Interviewer: The target is the DUF4780 domain-containing protein from Drosophila willistoni.

Target sequence: MQEACDMGGCGIKSRPRPVKHEIEMEPDVINGQRPPYVNILPENRPFVVVISSSECEKNFCDLLEEFFGIFKDFRNVRCLDFNEVTPDTEYNGRLYIAAANEDTMDWVAGNVCSMETYQVTSLIDFLHLTPARVTWPKVEKCFQAIFELLEQQNADITTEKWAVVSRKDAAPIVTDICPNEQLEIWMDAESVDIIKERCNSLKFCFWIIKFEFCD

Starting minibinder: GPPSPAEREYRRVERRYLHLYYNVRFYTRIRGELSEEEKRQLEEMIREYERVKAIYERLLRERQ

Modelled complex:
């Protein structure tokens, strides 16, 4: 996996991505319930996988039962870590597994891929998210709080699909009063379209922050 | 309609690629925890991954 280090281009990519097939859109609500990723912290959304079955007679209980044996036989099982609140959720005929880190997500996905009757994709690929880069002043560490304010200050912006992939120190391009940070955020197409219509800009506190997209 | 032979081959390669991709990433990151036999298995898996990745990338280009 390559890290994005480019200054002026789309350096957020790291590998050939799996082919995006004609994937059904995930409904925003089913019987009063919201998709599971709404309740997952933005910085943990990159570690969610979405599992589907190619056989109508197979169910996810069978998958979980098979995984028990896989967990039991895995010598390094202590390295695995899952979301403490919502590690597994079935929604719209798909099983969402929320790992707590990249290693655990990869382990789950790799094991599912060895099972011919199931298919797995990352949440990022499932939602067709695309990378964006933005810099803002380091005035709040909690992404839920930051995103809530972005929604409050910017009409029609919904951040429930935004996945934070990295957070690192940046040059003080927005303000020189406090440190700045650069974020790699993967976003849904609707958000990207709205932000592009606003000259790649959103309001954040006292500032206008600029997004860089990889086209 | 039923998938064509080309579509079946594409799906087979995609599944194999994804299997190798996720396993190589995982075991490389925990390499320090691996036995010598497991390290040898990882080296073979990496070689197979590179071979299958090249095939998969070609198929992706052909599908646009």
């Amino acid at each position: 996996m390559q890290e994005a280090c480019d200054m002026g281009g789309c350096g957020i990519k790291s590998r050939p991505r799996p082919v995006k097939h004609e994937i059904e859109m995930e409904p925003d609500v089913i019987n009063g319930q919201r998709p599971p990723y709404v309740n997952i912290l933005p910085e943990n959304r990159p570690f969610v996988v979405v599992i589907s079955s190619s056989e109508c007679e197979k169910n996810f209980c069978d998958l979980l039962e098979e995984f028990f044996g896989i967990f039991k036989d895995f010598r390094n099982v202590r390295c695995l870590d899952f979301n403490e609140v919502t590690p597994d959720t079935e929604y719209n005929g798909r099983l969402y597994i929320a790992a707590a880190n990249e290693d655990t997500m990869d382990w789950v996905a790799g094991n599912v891929c060895s099972m011919e009757t199931y298919q797995v994709t990352s949440l990022i690929d499932f939602l067709h998210l695309t990378p964006a880069r933005v810099t803002w002043p380091k005035v709040e560490k909690c992404f839920q709080a930051i995103f809530e304010l972005l929604e409050q200050q910017n009409a029609d912006i919904t951040t429930e699909k935004w996945a934070v992939v990295s957070r690192k120190d940046a040059a003080p391009i927005v303000t020189d009063i406090c440190p700045n940070e650069q974020l790699e955020i993967w976003m849904d197409a609707e958000s990207v379209d709205i932000i592009k219509e606003r000259c790649n800009s959103l309001k954040f506190c006292f500032w206008i922050i600029k997004f860089e997209f990889c086209d | 309609g039923p998938p064509s032979p080309a579509e079946r081959e594409y799906r087979r390669v995609e599944r194999r690629y994804l299997h190798l991709y996720y396993n190589v990433r995982f075991y490389t990151r925990i390499r320090g925890e691996l036995s010598e036999e497991e390290k040898r298995q990882l080296e073979e898996m990496i070689r197979e991954y590179e071979r299958v990745k090249a095939i998969y990338e070609r198929l992706l280009r052909e599908r646009q």

Designer: All structures and binding effects here are computed, and would need confirming by experiment.

Interviewer: The first mutant is Tyr22→Trp, in the binder's first helix, where the tyrosine rests against the target's Asp106, Ala109, Gly110 and Cys113. Would you expect that to raise or lower binding?

Designer: Lower it, most likely. Tryptophan keeps the other contacts but loses Cys113, so the larger ring may fit this stretch of target helix less well. The starting design remains the baseline.

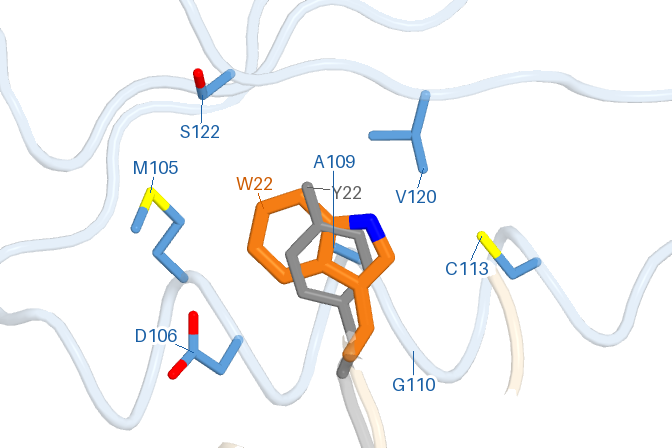
Tyr22→Trp by target Asp106, Ala109, Gly110 and Cys113, with the old side chain gray, the new one orange and target residues blue. The close-ups each come from a single predicted structure, whose polar contacts are dashed; only those that persist from model to model count as bonds in the text.

Interviewer: Next come Tyr27→Leu and Glu57→Phe together. Tyr27, in the first helix, grazes target Phe74, and Glu57, in the second, lies against target Pro16. Keep or toss?

Designer: Toss; predicted binding is far worse. No reliable bound arrangement emerges, so there are no new contacts to interpret, and I can't separate the two swaps.

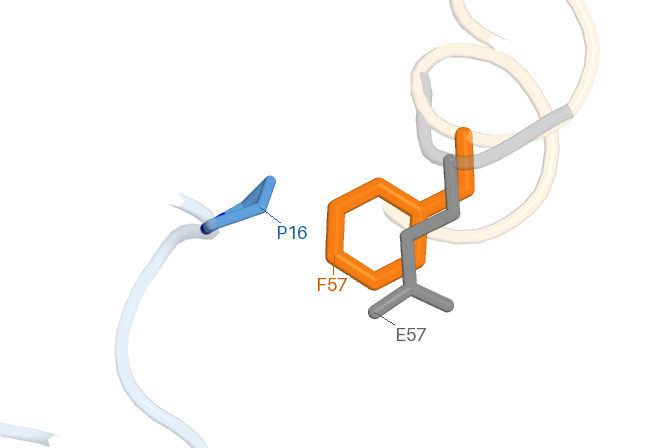
Glu57→Phe beside target Pro16.

Interviewer: Binder Arg25, in the first helix, touches target Met1 and forms salt bridges with Glu102 and Asp106. How does predicted affinity change with Arg25→Val?

Designer: It falls steeply, and the binder can't be placed with confidence. Short, uncharged valine cannot pair with those acids, which probably explains the loss. It also suits a helix less well.

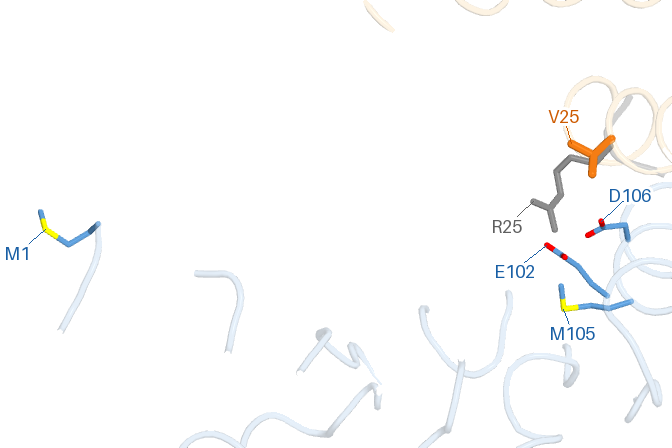
Arg25→Val with target Met1, Glu102, Met105 and Asp106.

Interviewer: Asn23, on the same helix, only brushes target Gly110. Would you expect Asn23→Asp to loosen the binder's hold?

Designer: No, the predicted hold is about the same. Aspartate, similar in size, brushes Gly110 too. Binder His19 loses its hydrogen bond to the Gly110 backbone, apparently at little cost. The baseline stays.

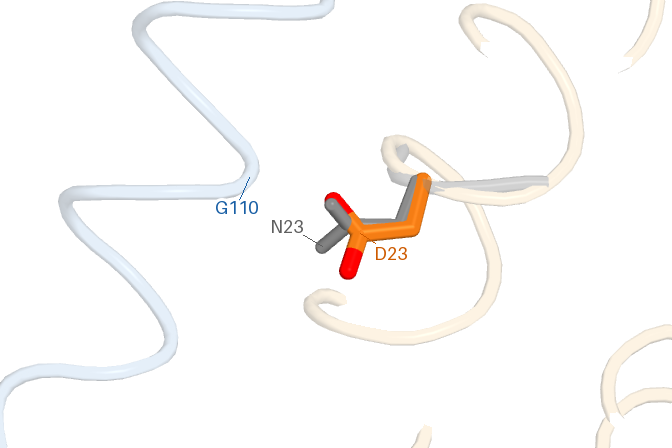
Asn23→Asp near target Gly110.

Interviewer: Glu50, in the binder's second helix, has no lasting contact with the target. Should Glu50→Lys be considered a gain-of-binding mutant?

Designer: No, it's predicted to be roughly neutral. Lysine doesn't engage the target either, so reversing the charge here seems to matter little, and the swap isn't kept.

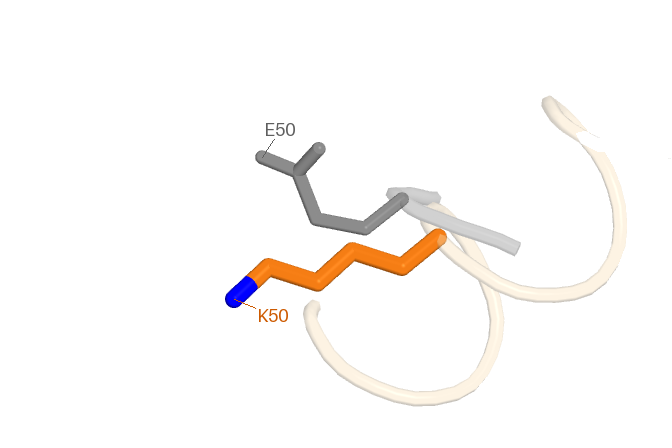
Glu50→Lys, with no target residue close enough to draw.

Interviewer: Leu18, in the first helix, makes glancing contact with target Cys113. Relative to the baseline, would Leu18→Gln be expected to raise or lower binding?

Designer: Raise it, most likely. Glutamine hydrogen-bonds to the backbone of Val120, on a target strand, which leucine's hydrocarbon side chain cannot do. Binder Arg11 and Arg63 also gain salt bridges to target Glu22, while His19 and Tyr22 lose their contacts with Gly110. I'd infer that the new polar contacts outweigh those losses. This becomes the baseline.

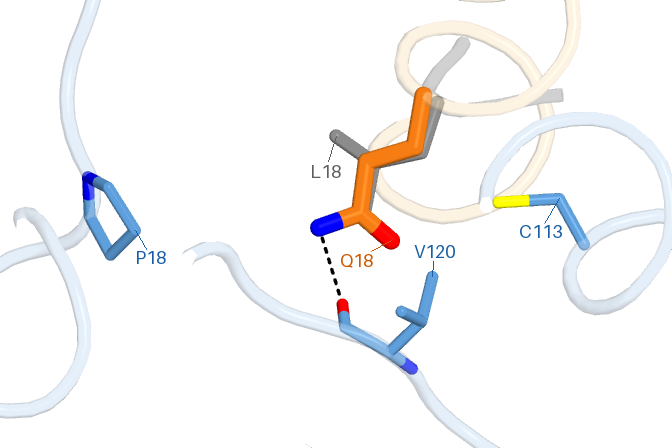
Leu18→Gln among target Pro18, Cys113 and Val120.

Interviewer: Now Arg15→Ala with Glu33→Ala. Binder Arg15, in the first helix, lies against target Glu116 and hydrogen-bonds to the backbones of Met115 and Tyr118. Glu33, in the connecting loop, hydrogen-bonds to target Asn76 and, through its own backbone, to Arg75. Keep or toss?

Designer: Toss; predicted binding worsens. Ala15 loses steady contact, and Ala33 retains only the backbone bond, which needs no particular side chain. Binder Tyr21 gains a hydrogen bond to the target's Arg15, evidently too little to compensate. Either swap could be responsible, since both remove hydrogen bonds.

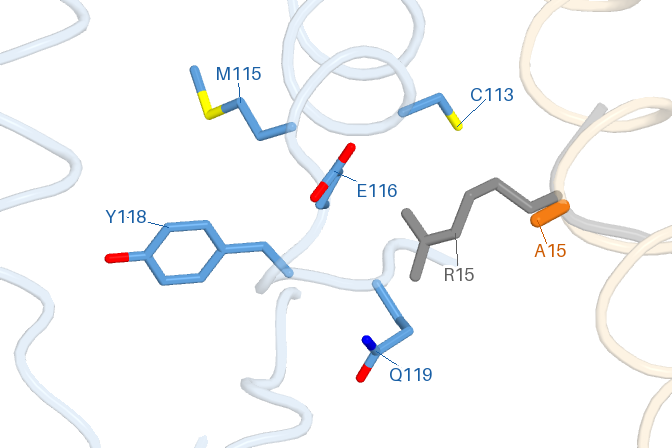
Binder Arg15→Ala near target Met115, Glu116 and Tyr118.

Interviewer: In the baseline, His19 on the first helix sits against target Cys113 and Ser114. Describe the change in predicted affinity from His19→Tyr.

Designer: Predicted affinity rises, and Tyr19 is carried forward. It keeps Cys113 but not Ser114, and binder Arg25 now packs against Glu102. The less polar ring may suit the cysteine better, though the contacts alone don't settle why.

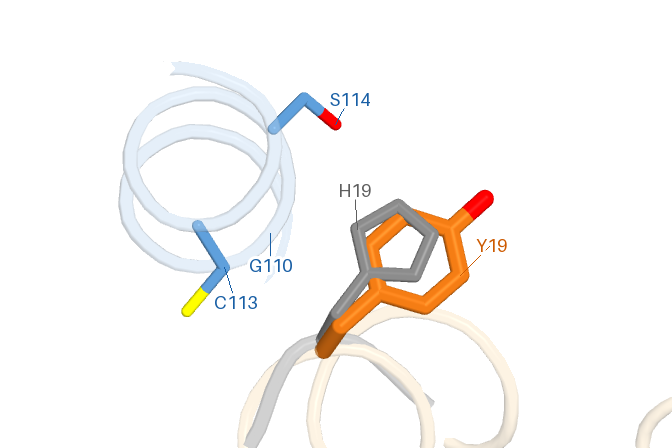
His19→Tyr by target Gly110, Cys113 and Ser114.

Interviewer: Back to binder Asn23, still just grazing target Gly110. Would you expect Asn23→Tyr to loosen the hold?

Designer: Yes, it loosens in the prediction. Tyrosine finds no steady partner. Binder residues 18, 19 and 22 gain packing, but the salt bridges from Arg11 to target Glu22 and from Arg29 to target Glu102 go. Since aspartate is tolerated here, bulk may be shifting the helix. Asn23 stays.

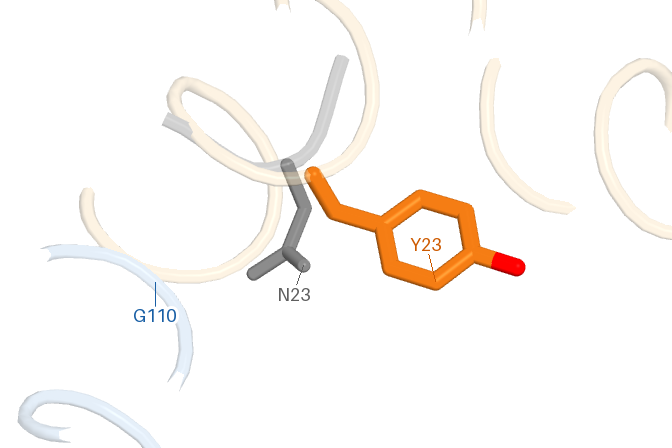
Asn23→Tyr near target Gly110.

Interviewer: Take Tyr10→Asp with Tyr19→Trp, both in the first helix. Tyr10 lightly touches target Val19 and Glu22, and Tyr19 rests on Cys113. Is this a gain-of-binding mutant?

Designer: No, it's predicted to lose binding. Trp19 reaches Cys113 and Ser114, and binder Tyr17 and Gln18 add contacts, but Asp10 has no stable partner. Arg11 loses its bridge to Glu22, and binder Arg15 loses Glu116 and Tyr118. Those losses may outweigh the gains, though I can't assign them to one swap. Neither is kept.

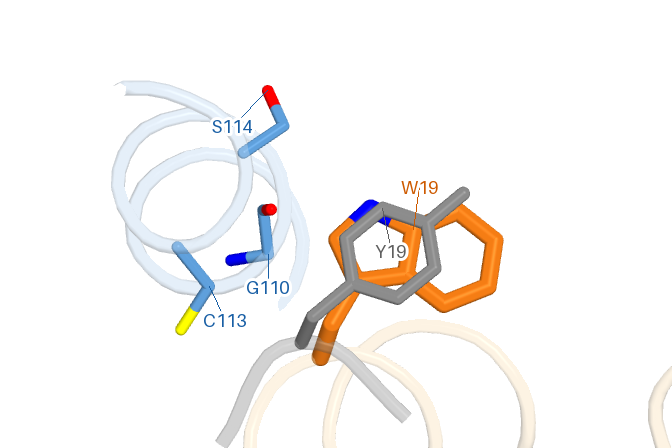
Tyr19→Trp beside target Gly110, Cys113 and Ser114.

Interviewer: What about Val24→Ile with Ser35→Thr? Val24, in the first helix, makes no consistent target contact, and Ser35, in the loop, skims target Arg75. Would you expect binding to go up or down?

Designer: Up, most likely, and both swaps join the baseline. Ile24 still lacks a steady contact and Thr35 still skims Arg75, so the contacts don't explain the gain or show which swap matters.

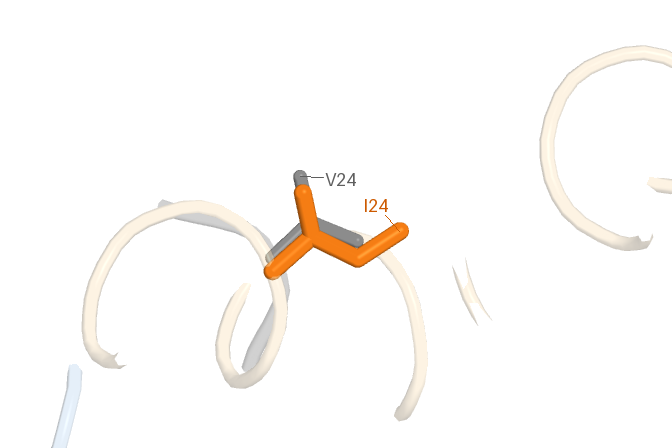
Val24→Ile, with no target residue near enough to show.

Interviewer: Binder Arg15 now hydrogen-bonds to the backbones of target Met115, Glu116 and Tyr118, and lies along Glu116. Arg15→Ser on its own: keep or toss?

Designer: Toss; computed binding worsens. Serine merely brushes Cys113. Like alanine, it's probably too short for a site where arginine's long side chain can offer hydrogen bonds to backbone carbonyls. This time the loss traces to position 15 alone.

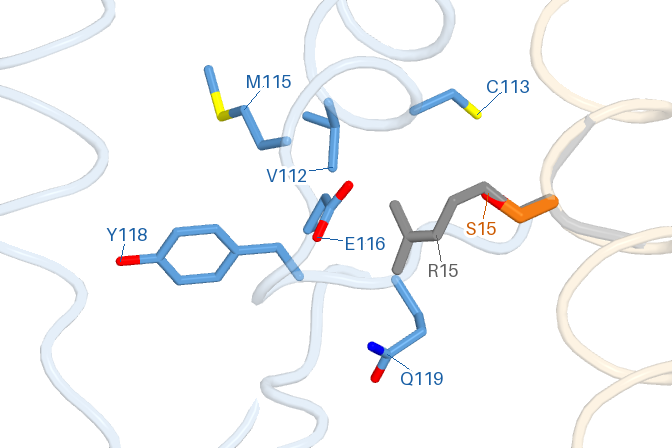
Binder Arg15→Ser near target Cys113, Met115, Glu116 and Tyr118.

Interviewer: The next mutant pairs Tyr19→His with Tyr22→Arg. Binder Tyr19 contacts target Cys113, and Tyr22 contacts Asp106 and Ala109. What happens to predicted affinity?

Designer: It drops sharply, leaving no dependable model of the complex. Earlier designs dock with His19, so I suspect Arg22, which puts a flexible, charged chain where a ring lay against the target helix. That swap isn't tested alone, though. Both tyrosines stay.

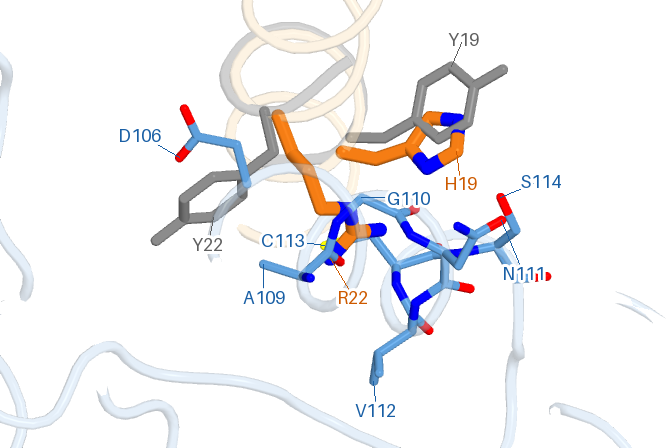
Tyr22→Arg and Tyr19→His, laid onto the earlier design's pose, near target Asp106, Ala109, Gly110 and Cys113.

Interviewer: Arg63, at the end of the second helix, now just grazes target Val19. Would you expect Arg63→His to weaken the hold?

Designer: No, the modelled hold is essentially unchanged. Histidine hydrogen-bonds to target Glu22, but a bond at the edge of the interface may be worth little when water can take its place. The baseline keeps Arg63.

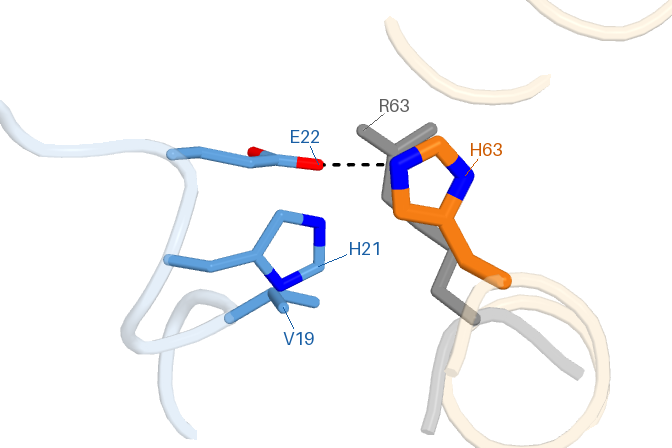
Arg63→His near target Val19, His21 and Glu22.

Interviewer: Consider Tyr21→Phe with Arg29→Tyr, both in the first helix. Tyr21 leans on the target's Arg15, while Arg29 forms salt bridges with Glu102, Asp103 and Asp106. Does this mutant gain binding?

Designer: No, it's predicted to lose a great deal. Phe21 keeps the target's Arg15 and adds Ile12, but Tyr29 hardly reaches Asp103, and binder Phe26 loses Cys79. Taking a positive charge away from that acidic cluster is the likelier cause, echoing Arg25→Val, although the swaps aren't separated. Both are dropped.

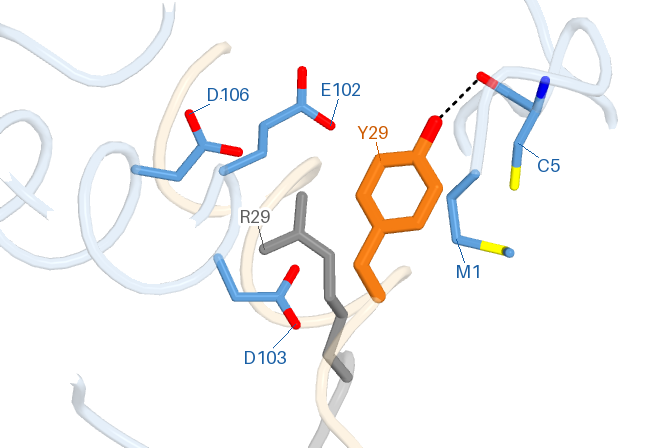
Arg29→Tyr with target Glu102, Asp103 and Asp106.

Interviewer: Thr35, in the binder's loop, has only slight contact with target Arg75. Would Thr35→Glu be expected to raise or lower binding?

Designer: Neither; it would likely leave binding about where it is. Glutamate packs against Arg75 and forms a salt bridge with it, and binder Arg29 gains a hydrogen bond to the Glu102 backbone. Binder Glu38 already pairs with Arg75, so another acid may add little. Thr35 stays.

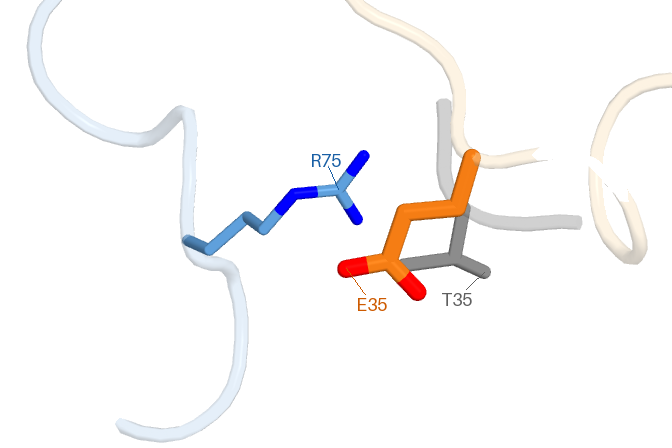
Thr35→Glu beside target Arg75.

Interviewer: Then Leu60→Ile with Gln64→Thr. Leu60, in the second helix, sits on target Pro16, and Gln64, at the binder's tail, brushes Val19. Keep or toss?

Designer: Either; predicted binding hardly moves. Both new residues pack against Val19, with position 60 giving up Pro16. That looks like an even trade of nonpolar contacts, so the baseline stands.

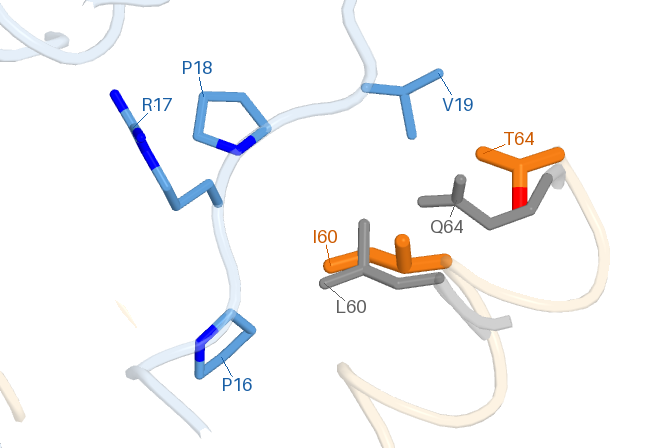
Leu60→Ile and Gln64→Thr along target Pro16, Arg17, Pro18 and Val19.

Interviewer: Which design comes out best overall?

Designer: The one carrying Leu18→Gln, His19→Tyr, Val24→Ile and Ser35→Thr. It's predicted to bind far better than the start, and its interface is modelled with confidence.

Final sequence: GPPSPAEREYRRVERRYQYLYYNIRFYTRIRGELTEEEKRQLEEMIREYERVKAIYERLLRERQ

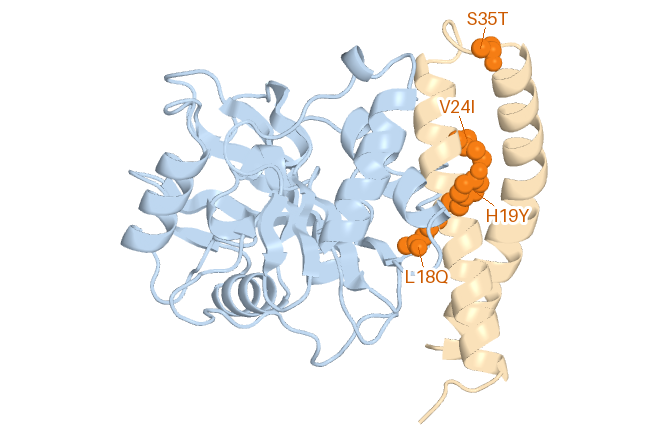
The whole final complex, with the target pale blue, the binder pale orange and the side chains that differ from the start as orange spheres.

Interviewer: So what does this target want from a binder?

Designer: The predictions favor long, positively charged side chains at binder positions 25 and 29, facing the target's acidic patch of Glu102, Asp103 and Asp106. They also favor hydrogen bonds to the target backbone, from arginine at 15 to Met115, Glu116 and Tyr118, and from glutamine at 18 to Val120. Tyrosine is the preferred ring at 19, against Cys113, and at 22, against Asp106 and Ala109.

Binder Phe26 sits among target Phe74, Cys79, Asp103 and Trp107, though no swap tests it. Glu33 and Glu38 engage target Arg75, while Tyr17, Lys53, Tyr56, Glu57 and Leu60 surround target Pro16. Ile24 and Thr35 are favored as a pair, for reasons that remain unclear.

The predictions argue against shortening Arg15, removing the charges facing the acidic patch, and putting tryptophan at 22 or tyrosine at 23. Extra contacts at the margins, as at 35, 63 and 64, bring no clear predicted gain.